The target is the DUF1934 domain-containing protein from Negativicoccus succinicivorans.

Target sequence: MKAVIITVNTLQRDENGQEESIELTTKGTYEKQGDVQILCYDESSLTGLTGTRTTLKLFPHSLVLMRDGKITQQQEFLPGTSQKSLYETPFGNVTLTMYTHELTHTLTNGEGEIELRYDVALEGVHANYNELIIRSREDGTN

Starting nanobody (VHH), numbered sequentially along the chain: EVQLVESGGGVVQPGGSLRLSCVASRIDYRLPNVAWYRQTPGNQRDWLATILGLNITLYADSVKGRFTVSRDNAKNTVYLQMNSLRPEDTALYYCRDVSEDYWGQGTLVTVSS

This is the structural model for those sequences.
Amino acid sequence: MKAVIITVNTLQRDENGQEESIELTTKGTYEKQGDVQILCYDESSLTGLTGTRTTLKLFPHSLVLMRDGKITQQQEFLPGTSQKSLYETPFGNVTLTMYTHELTHTLTNGEGEIELRYDVALEGVHANYNELIIRSREDGTN
Amino acid sequence: EVQLVESGGGVVQPGGSLRLSCVASRIDYRLPNVAWYRQTPGNQRDWLATILGLNITLYADSVKGRFTVSRDNAKNTVYLQMNSLRPEDTALYYCRDVSEDYWGQGTLVTVSS
Repeated sequence: MKAVIITVNTLQRDENGQEESIELTTKGTYEKQGDVQILCYDESSLTGLTGTRTTLKLFPHSLVLMRDGKITQQQEFLPGTSQKSLYETPFGNVTLTMYTHELTHTLTNGEGEIELRYDVALEGVHANYNELIIRSREDGTN
Repeated sequence: EVQLVESGGGVVQPGGSLRLSCVASRIDYRLPNVAWYRQTPGNQRDWLATILGLNITLYADSVKGRFTVSRDNAKNTVYLQMNSLRPEDTALYYCRDVSEDYWGQGTLVTVSS
């Protein structure tokens, strides 16, 4: 398990073309288990997910996002497919369907980038388009 | 400290509409997760609607189809659109930042002829 600095850039565009972008830079961890690369970090008020920990499992051709805490979610992103998840909140649950347009990555030994483009539907109704860029670098505390 | 400020309350006839607004006391404070509640005298606050990240919205059964929560990112404002108002919707309405548990002081809505 290696200490890393993770930068998460998100862009969300709704049906009216209204966009929101957020950048979070935080400390996290990197590890590799077989062919699976794992990034883990705590969310914050900047992302609206205070009290939630996010784990990203990067497979060669897919990404699994897991959230645990105030929000519970497990979401697979597999290019060219739609995948459902249950988004569990203190106010109730929502079924999300995410269609993945593209997943690319250059992550090696905890350094590099993951880029993801996808659409989100809430209970079967299209809500927004999303771009997610995750950059990781070794925490250079030495 | 951040406090939330509700506005848009007032007196309206049954069947009417109102739009409530929720902003943070600090202009630089982003409001990602907001829940709306209402309270009548002598009762607990009732949850009505929530907007979360990814514009995920959830509604209590009592207001589903009549109330809509939304966000305007350019104004850093969360709205509660209330349609088809009924006398039982008369209450003090609060917004709450769910992530940090900040509350507003409330805005009064009165539905009467």

Every structure and binding outcome described here is a computational prediction rather than a measurement.

Binder I56, in CDR2, rests against target Y87, V94, L96 and L122, while binder S99, in CDR3, only grazes the target. After changing I to N at position 56 and S to G at position 99, does the binder bind more or less avidly?

Prediction: Far less avidly, it seems, so the starting design remains the running best. The variant cannot be placed reliably on the target. A polar amide probably suits that hydrophobic patch poorly, though the glycine may also contribute.

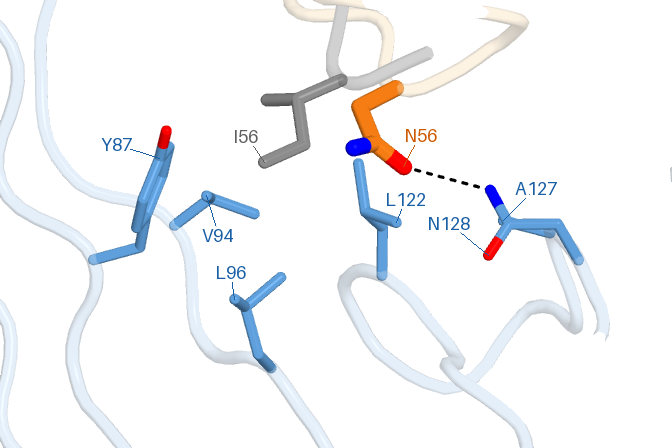
I to N at position 56 near target Y87, V94, L96 and L122, with the old side chain gray, the new one orange and target residues blue. These views use one predicted model apiece and draw its polar contacts as dashes; the discussion ignores those that don't recur across predictions.

Binder L52, in CDR2, leans on target T89. What consequence does changing L to I at position 52 have for binding?

Prediction: Essentially none, and the change is not kept. I52 still meets target T89. Binder L54 trades a backbone hydrogen bond to target N128 for contact with Q12, and binder I56 loses target V94 and L122, with little apparent net effect.

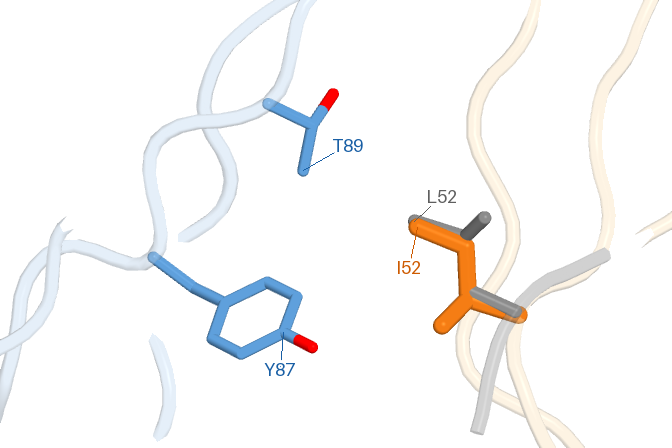
L to I at position 52, beside target Y87 and T89.

Binder P32, in CDR1, touches target G48, and the backbone of binder L54, in CDR2, hydrogen-bonds to target N128. Would changing P to L at position 32 and L to G at position 54 give a variant preferred over the running best?

Prediction: Yes, it binds better and becomes the running best. L32 only brushes the target, the G54 backbone bonds to target Q12, and binder E100 loses its hydrogen bond to target T50. Both changes may relax their loops, but neither can be credited alone.

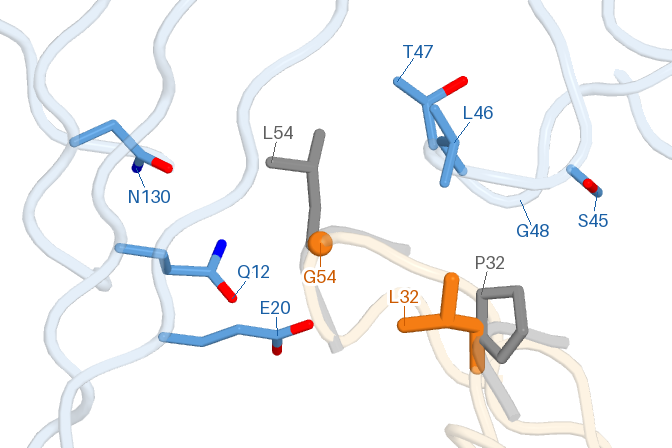
P to L at position 32 and L to G at position 54, with target Q12, E20 and S45 to G48.

Binder G54 bonds to target Q12 through its backbone. After changing G to S at position 54, is binding more or less avid?

Prediction: Less avid, it seems, so G54 stays. Serine merely skims target Q12 and Y87, and binder R30 loses its salt bridge to target E20. This short side chain may sacrifice glycine's flexibility while gaining little in return.

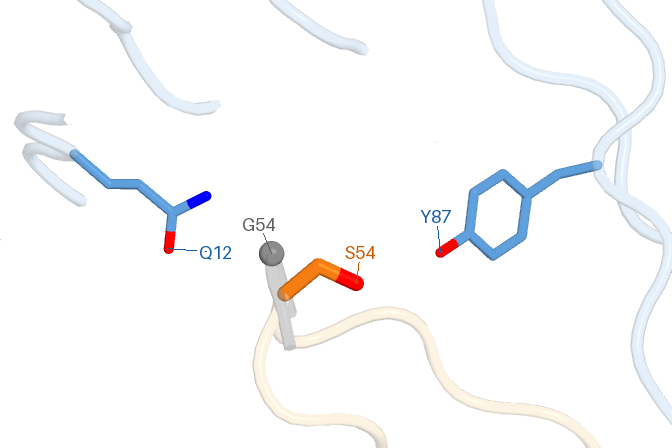
G to S at position 54, beside target Q12 and Y87.

Binder G54 bonds to target Q12, and binder I56 covers target Y87, V94, L96 and L122. How does changing G to H at position 54 and I to L at position 56 affect binding?

Prediction: Binding becomes much weaker, and both changes are dropped. H54 hydrogen-bonds to target D14 and E20, binder E100 regains target T50, and binder L56 misses target L96. The new polar contacts may not make up for a poorer fit at either position.

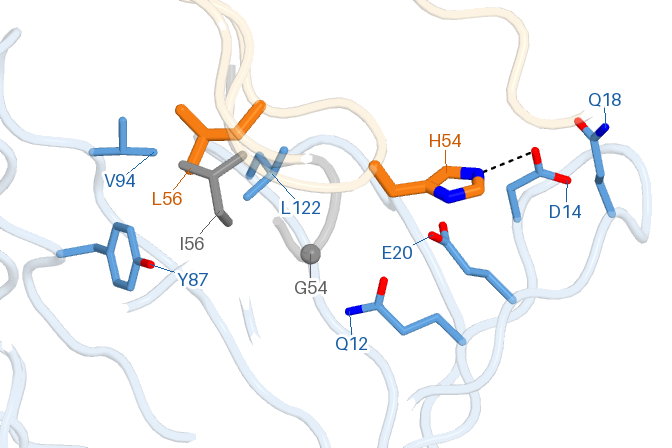
G to H at position 54 and I to L at position 56, with target D14, E20, Y87, V94 and L122.

Binder T50, in CDR2, sits against target F91, while binder G54 bonds to target Q12. Would changing T to I at position 50 and G to V at position 54 improve on the running best?

Prediction: No, the running best binds far better. I50 still touches target F91, but binder A35 no longer does. V54 contacts target Q12 and makes a backbone bond to N128. Crowding around F91 or a stiffer loop could be responsible.

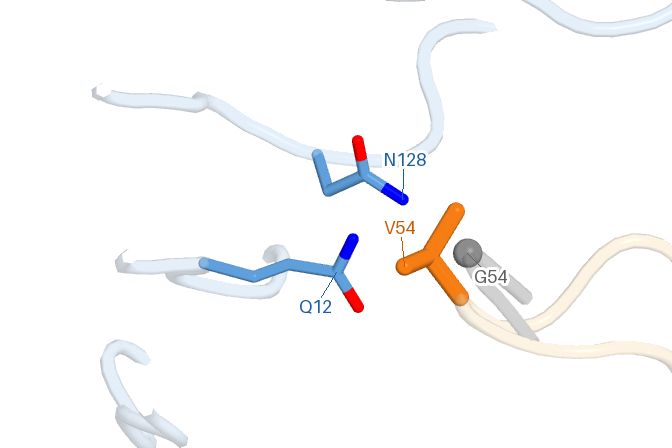
G to V at position 54, beside target Q12 and N128.

In CDR2, binder T57 grazes target V94 and L122, and binder L58 lies against target F91, G92 and V94. After changing T to G at position 57 and L to Y at position 58, does the binder hold more or less tightly?

Prediction: Much less tightly, it seems, and neither change is kept. No dependable bound arrangement emerges, so contacts cannot explain the result. Glycine may loosen the backbone, or tyrosine may be too bulky.

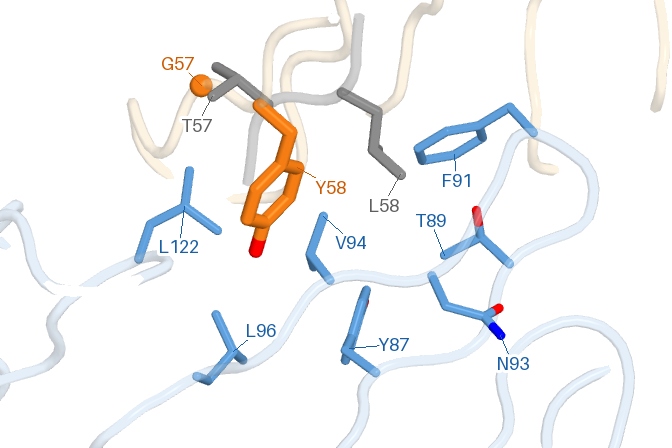
T to G at position 57 and L to Y at position 58, with target F91, V94 and L122.

Binder N55, in CDR2, hydrogen-bonds to target Q12, next to binder I56 on its hydrophobic patch. What does changing N to H at position 55 and I to M at position 56 do to binding?

Prediction: Binding becomes far weaker, so the running best stands. H55 keeps the bond to target Q12, while M56 reaches target Y87, L96 and L122 but not V94. Flexible methionine may fit less snugly than isoleucine, although histidine could share the blame.

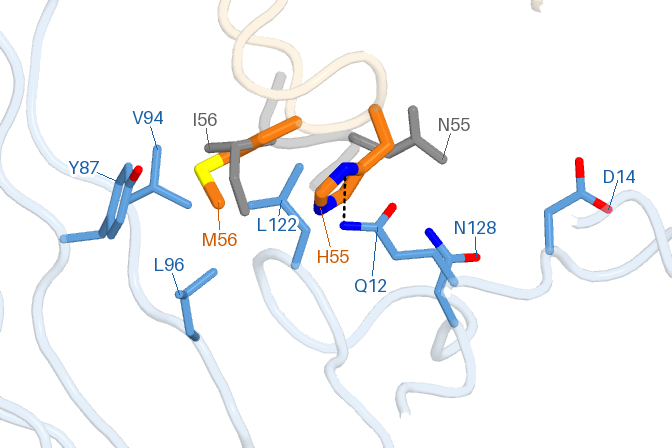
N to H at position 55 and I to M at position 56, with target Q12, Y87, V94, L96 and L122.

Binder G54 offers only its backbone bond to target Q12. Would a variant with G to Y at position 54 be preferred for engaging the target?

Prediction: Yes, it binds better and is carried forward. Y54 makes backbone bonds to target Q12 and N128 and nestles against Y87, L96, M98 and V120, taking over the L96 contact from binder I56. CDR1 also gains contacts with target S21, I22 and S45. The large aromatic ring probably fills hydrophobic space that the earlier residues leave empty.

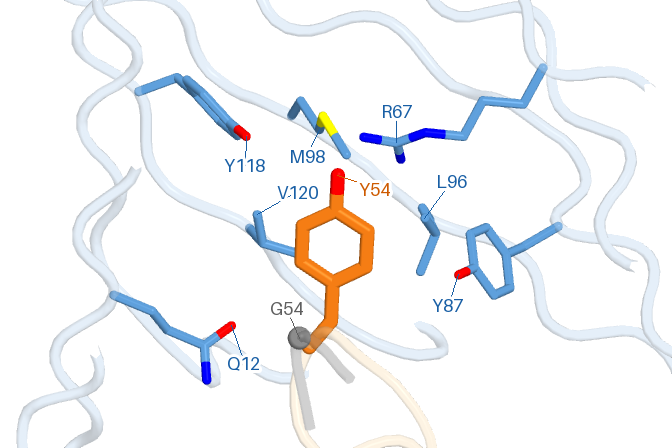
G to Y at position 54, among target Q12, Y87, L96, M98 and V120.

Binder L32 now touches target I22, T47 and G48, while binder D101, in CDR3, has no lasting target contact. After changing L to R at position 32 and D to R at position 101, is binding more or less avid?

Prediction: Less avid, apparently, and both changes are discarded. R32 keeps those contacts and adds a salt bridge to target E20, but binder S99 loses its contact with target G48 and its hydrogen bonds to target T50. That loss may outweigh the new charge pair.

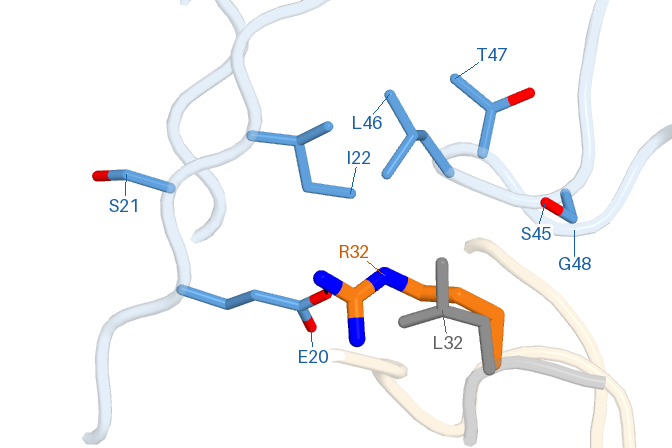
L to R at position 32, with target E20, I22, T47 and G48.

Binder R30, in CDR1, hydrogen-bonds to the backbone of target S21, and binder L58 rests on target F91 and G92. What follows for binding from changing R to Q at position 30 and L to S at position 58?

Prediction: Binding becomes much weaker, and the pair is rejected. The binder docks differently, with S58 on target L122 and Q30 scarcely reaching target S45 and T50. Either original residue may help set the orientation.

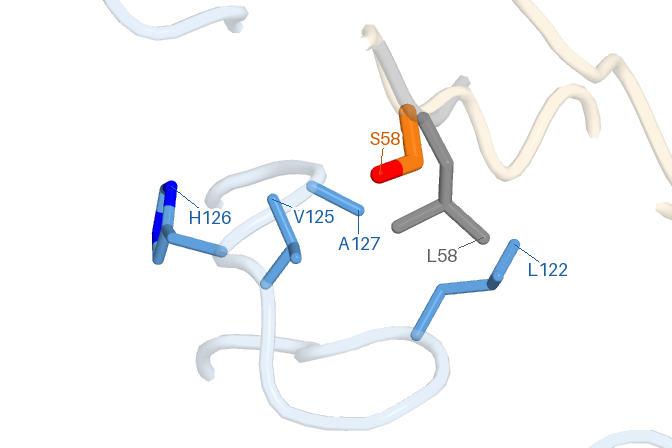
L to S at position 58 near target L122 and V125, with the old binder overlaid on the new pose.

Binder Y54 lies among target Y87, L96, M98 and V120. Would a variant with Y to T at position 54 be preferred over the running best?

Prediction: No, the running best binds far better. T54 hardly meets target Q12 and Y87, and the binder shifts, gaining other CDR2 contacts but losing CDR1 contacts with target S21, I22 and S45. Threonine is presumably too short to replace the ring.

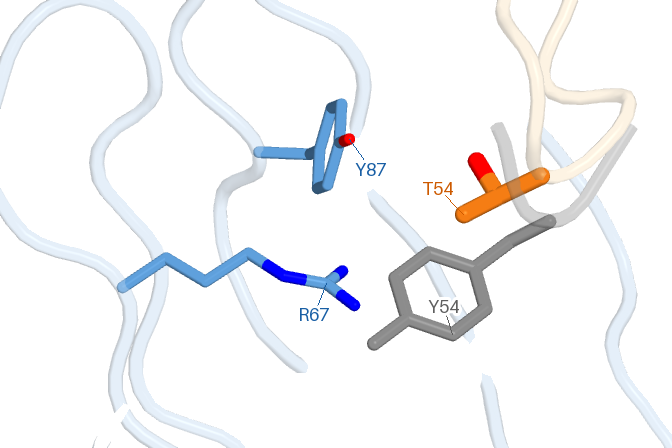
Y to T at position 54 near target R67 and Y87, with the old binder overlaid on the new pose.

Binder L58 contacts target F91 and G92. After changing only L to Q at position 58, does the binder bind more or less avidly?

Prediction: Far less avidly, it seems, so L58 stays. Q58 just brushes target L122, the binder slips, and its Y29 and R30 lose target S45 and S21. This single change suggests that leucine's hydrophobic contact steadies the wider interface.

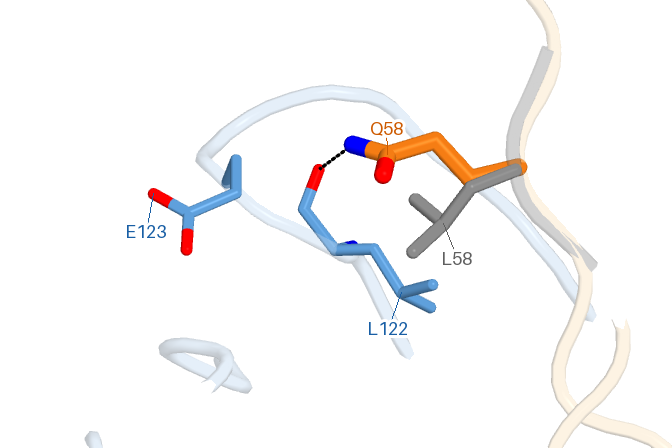
L to Q at position 58 near target L122 and E123, with the old binder overlaid on the new pose.

Binder R30 bonds to target S21, and binder L58 meets target F91 and G92. What consequence does changing R to Q at position 30 and L to W at position 58 have?

Prediction: Binding becomes far weaker, and neither change survives. In a different orientation, Q30 hydrogen-bonds to target T50, and W58 spreads over target L96, V120, A121, L122 and V125. Extensive new contacts apparently need not compensate for losing the original arrangement.

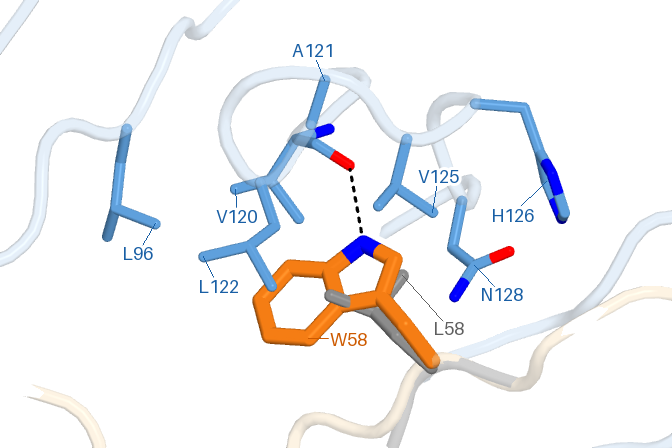
L to W at position 58 near target L96, V120 and L122, with the old binder overlaid on the new pose.

Binder L32 sits against target I22, T47 and G48. Would changing L to F at position 32 improve on the running best?

Prediction: No, the running best binds better. F32 adds contact with target L46, but binder S99 exchanges its hydrogen bonds to target T50 for one to the backbone of target G48. As with arginine, a larger residue here may disturb CDR3's hold on this target loop.

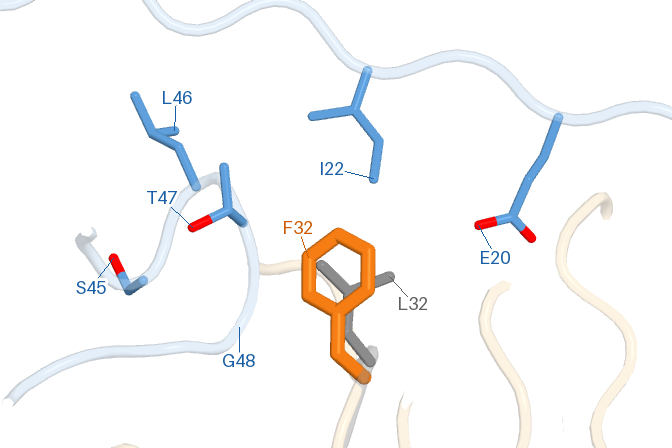
L to F at position 32, with target I22, L46, T47 and G48.

Binder N33, in CDR1, hydrogen-bonds to the backbone of target G48. After changing N to F at position 33, is binding more or less avid?

Prediction: More avid, it seems, and the change is kept. F33 gives up that bond and presses against target L49, K70 and F91, while binder L52 gains target Y87. Burying more nonpolar surface around F91 probably outweighs the lost bond.

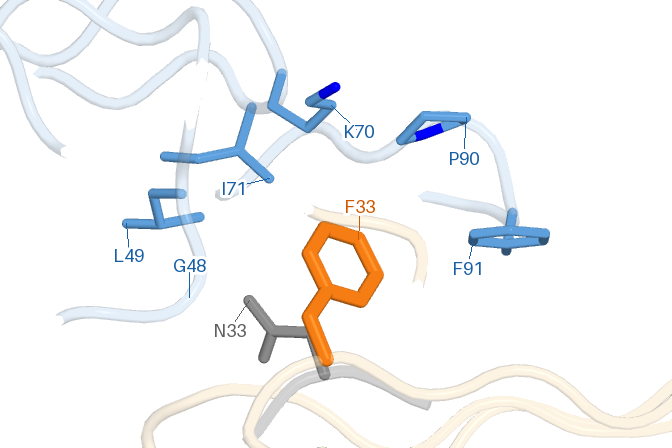
N to F at position 33, with target G48, L49, K70 and F91.

The best design overall carries P to L at position 32, N to F at position 33 and L to Y at position 54, and is predicted to bind far better than the start, with a confidently modelled interface.

Final sequence: EVQLVESGGGVVQPGGSLRLSCVASRIDYRLLFVAWYRQTPGNQRDWLATILGYNITLYADSVKGRFTVSRDNAKNTVYLQMNSLRPEDTALYYCRDVSEDYWGQGTLVTVSS

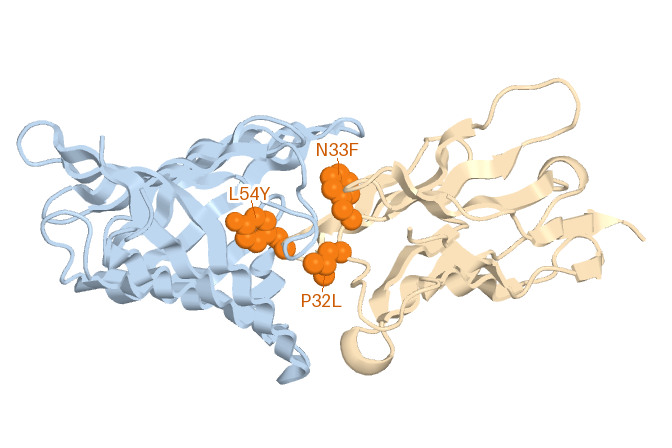
The final complex, with the target pale blue, the binder pale orange and side chains that differ from the start as orange spheres.

The predictions favor a binder that surrounds target F91, using an aromatic F33 together with A35, W47, T50, L58 and V98. They also favor tyrosine at binder position 54, against target Y87, L96, M98 and V120, and isoleucine at 56, against target Y87 and L122, although I56 is only ever replaced alongside another change. Position 52 accepts leucine or isoleucine. Polar contacts complete the modelled interface: binder R30 and N73 engage target E20, and binder S99 and E100 hydrogen-bond to target T50.

The predictions argue against short polar side chains at binder position 54, residues larger than leucine at 32, and replacing L58. Added contacts are poor bargains when they come with a displaced binder or loosen CDR3's hold on the target loop around G48 and T50.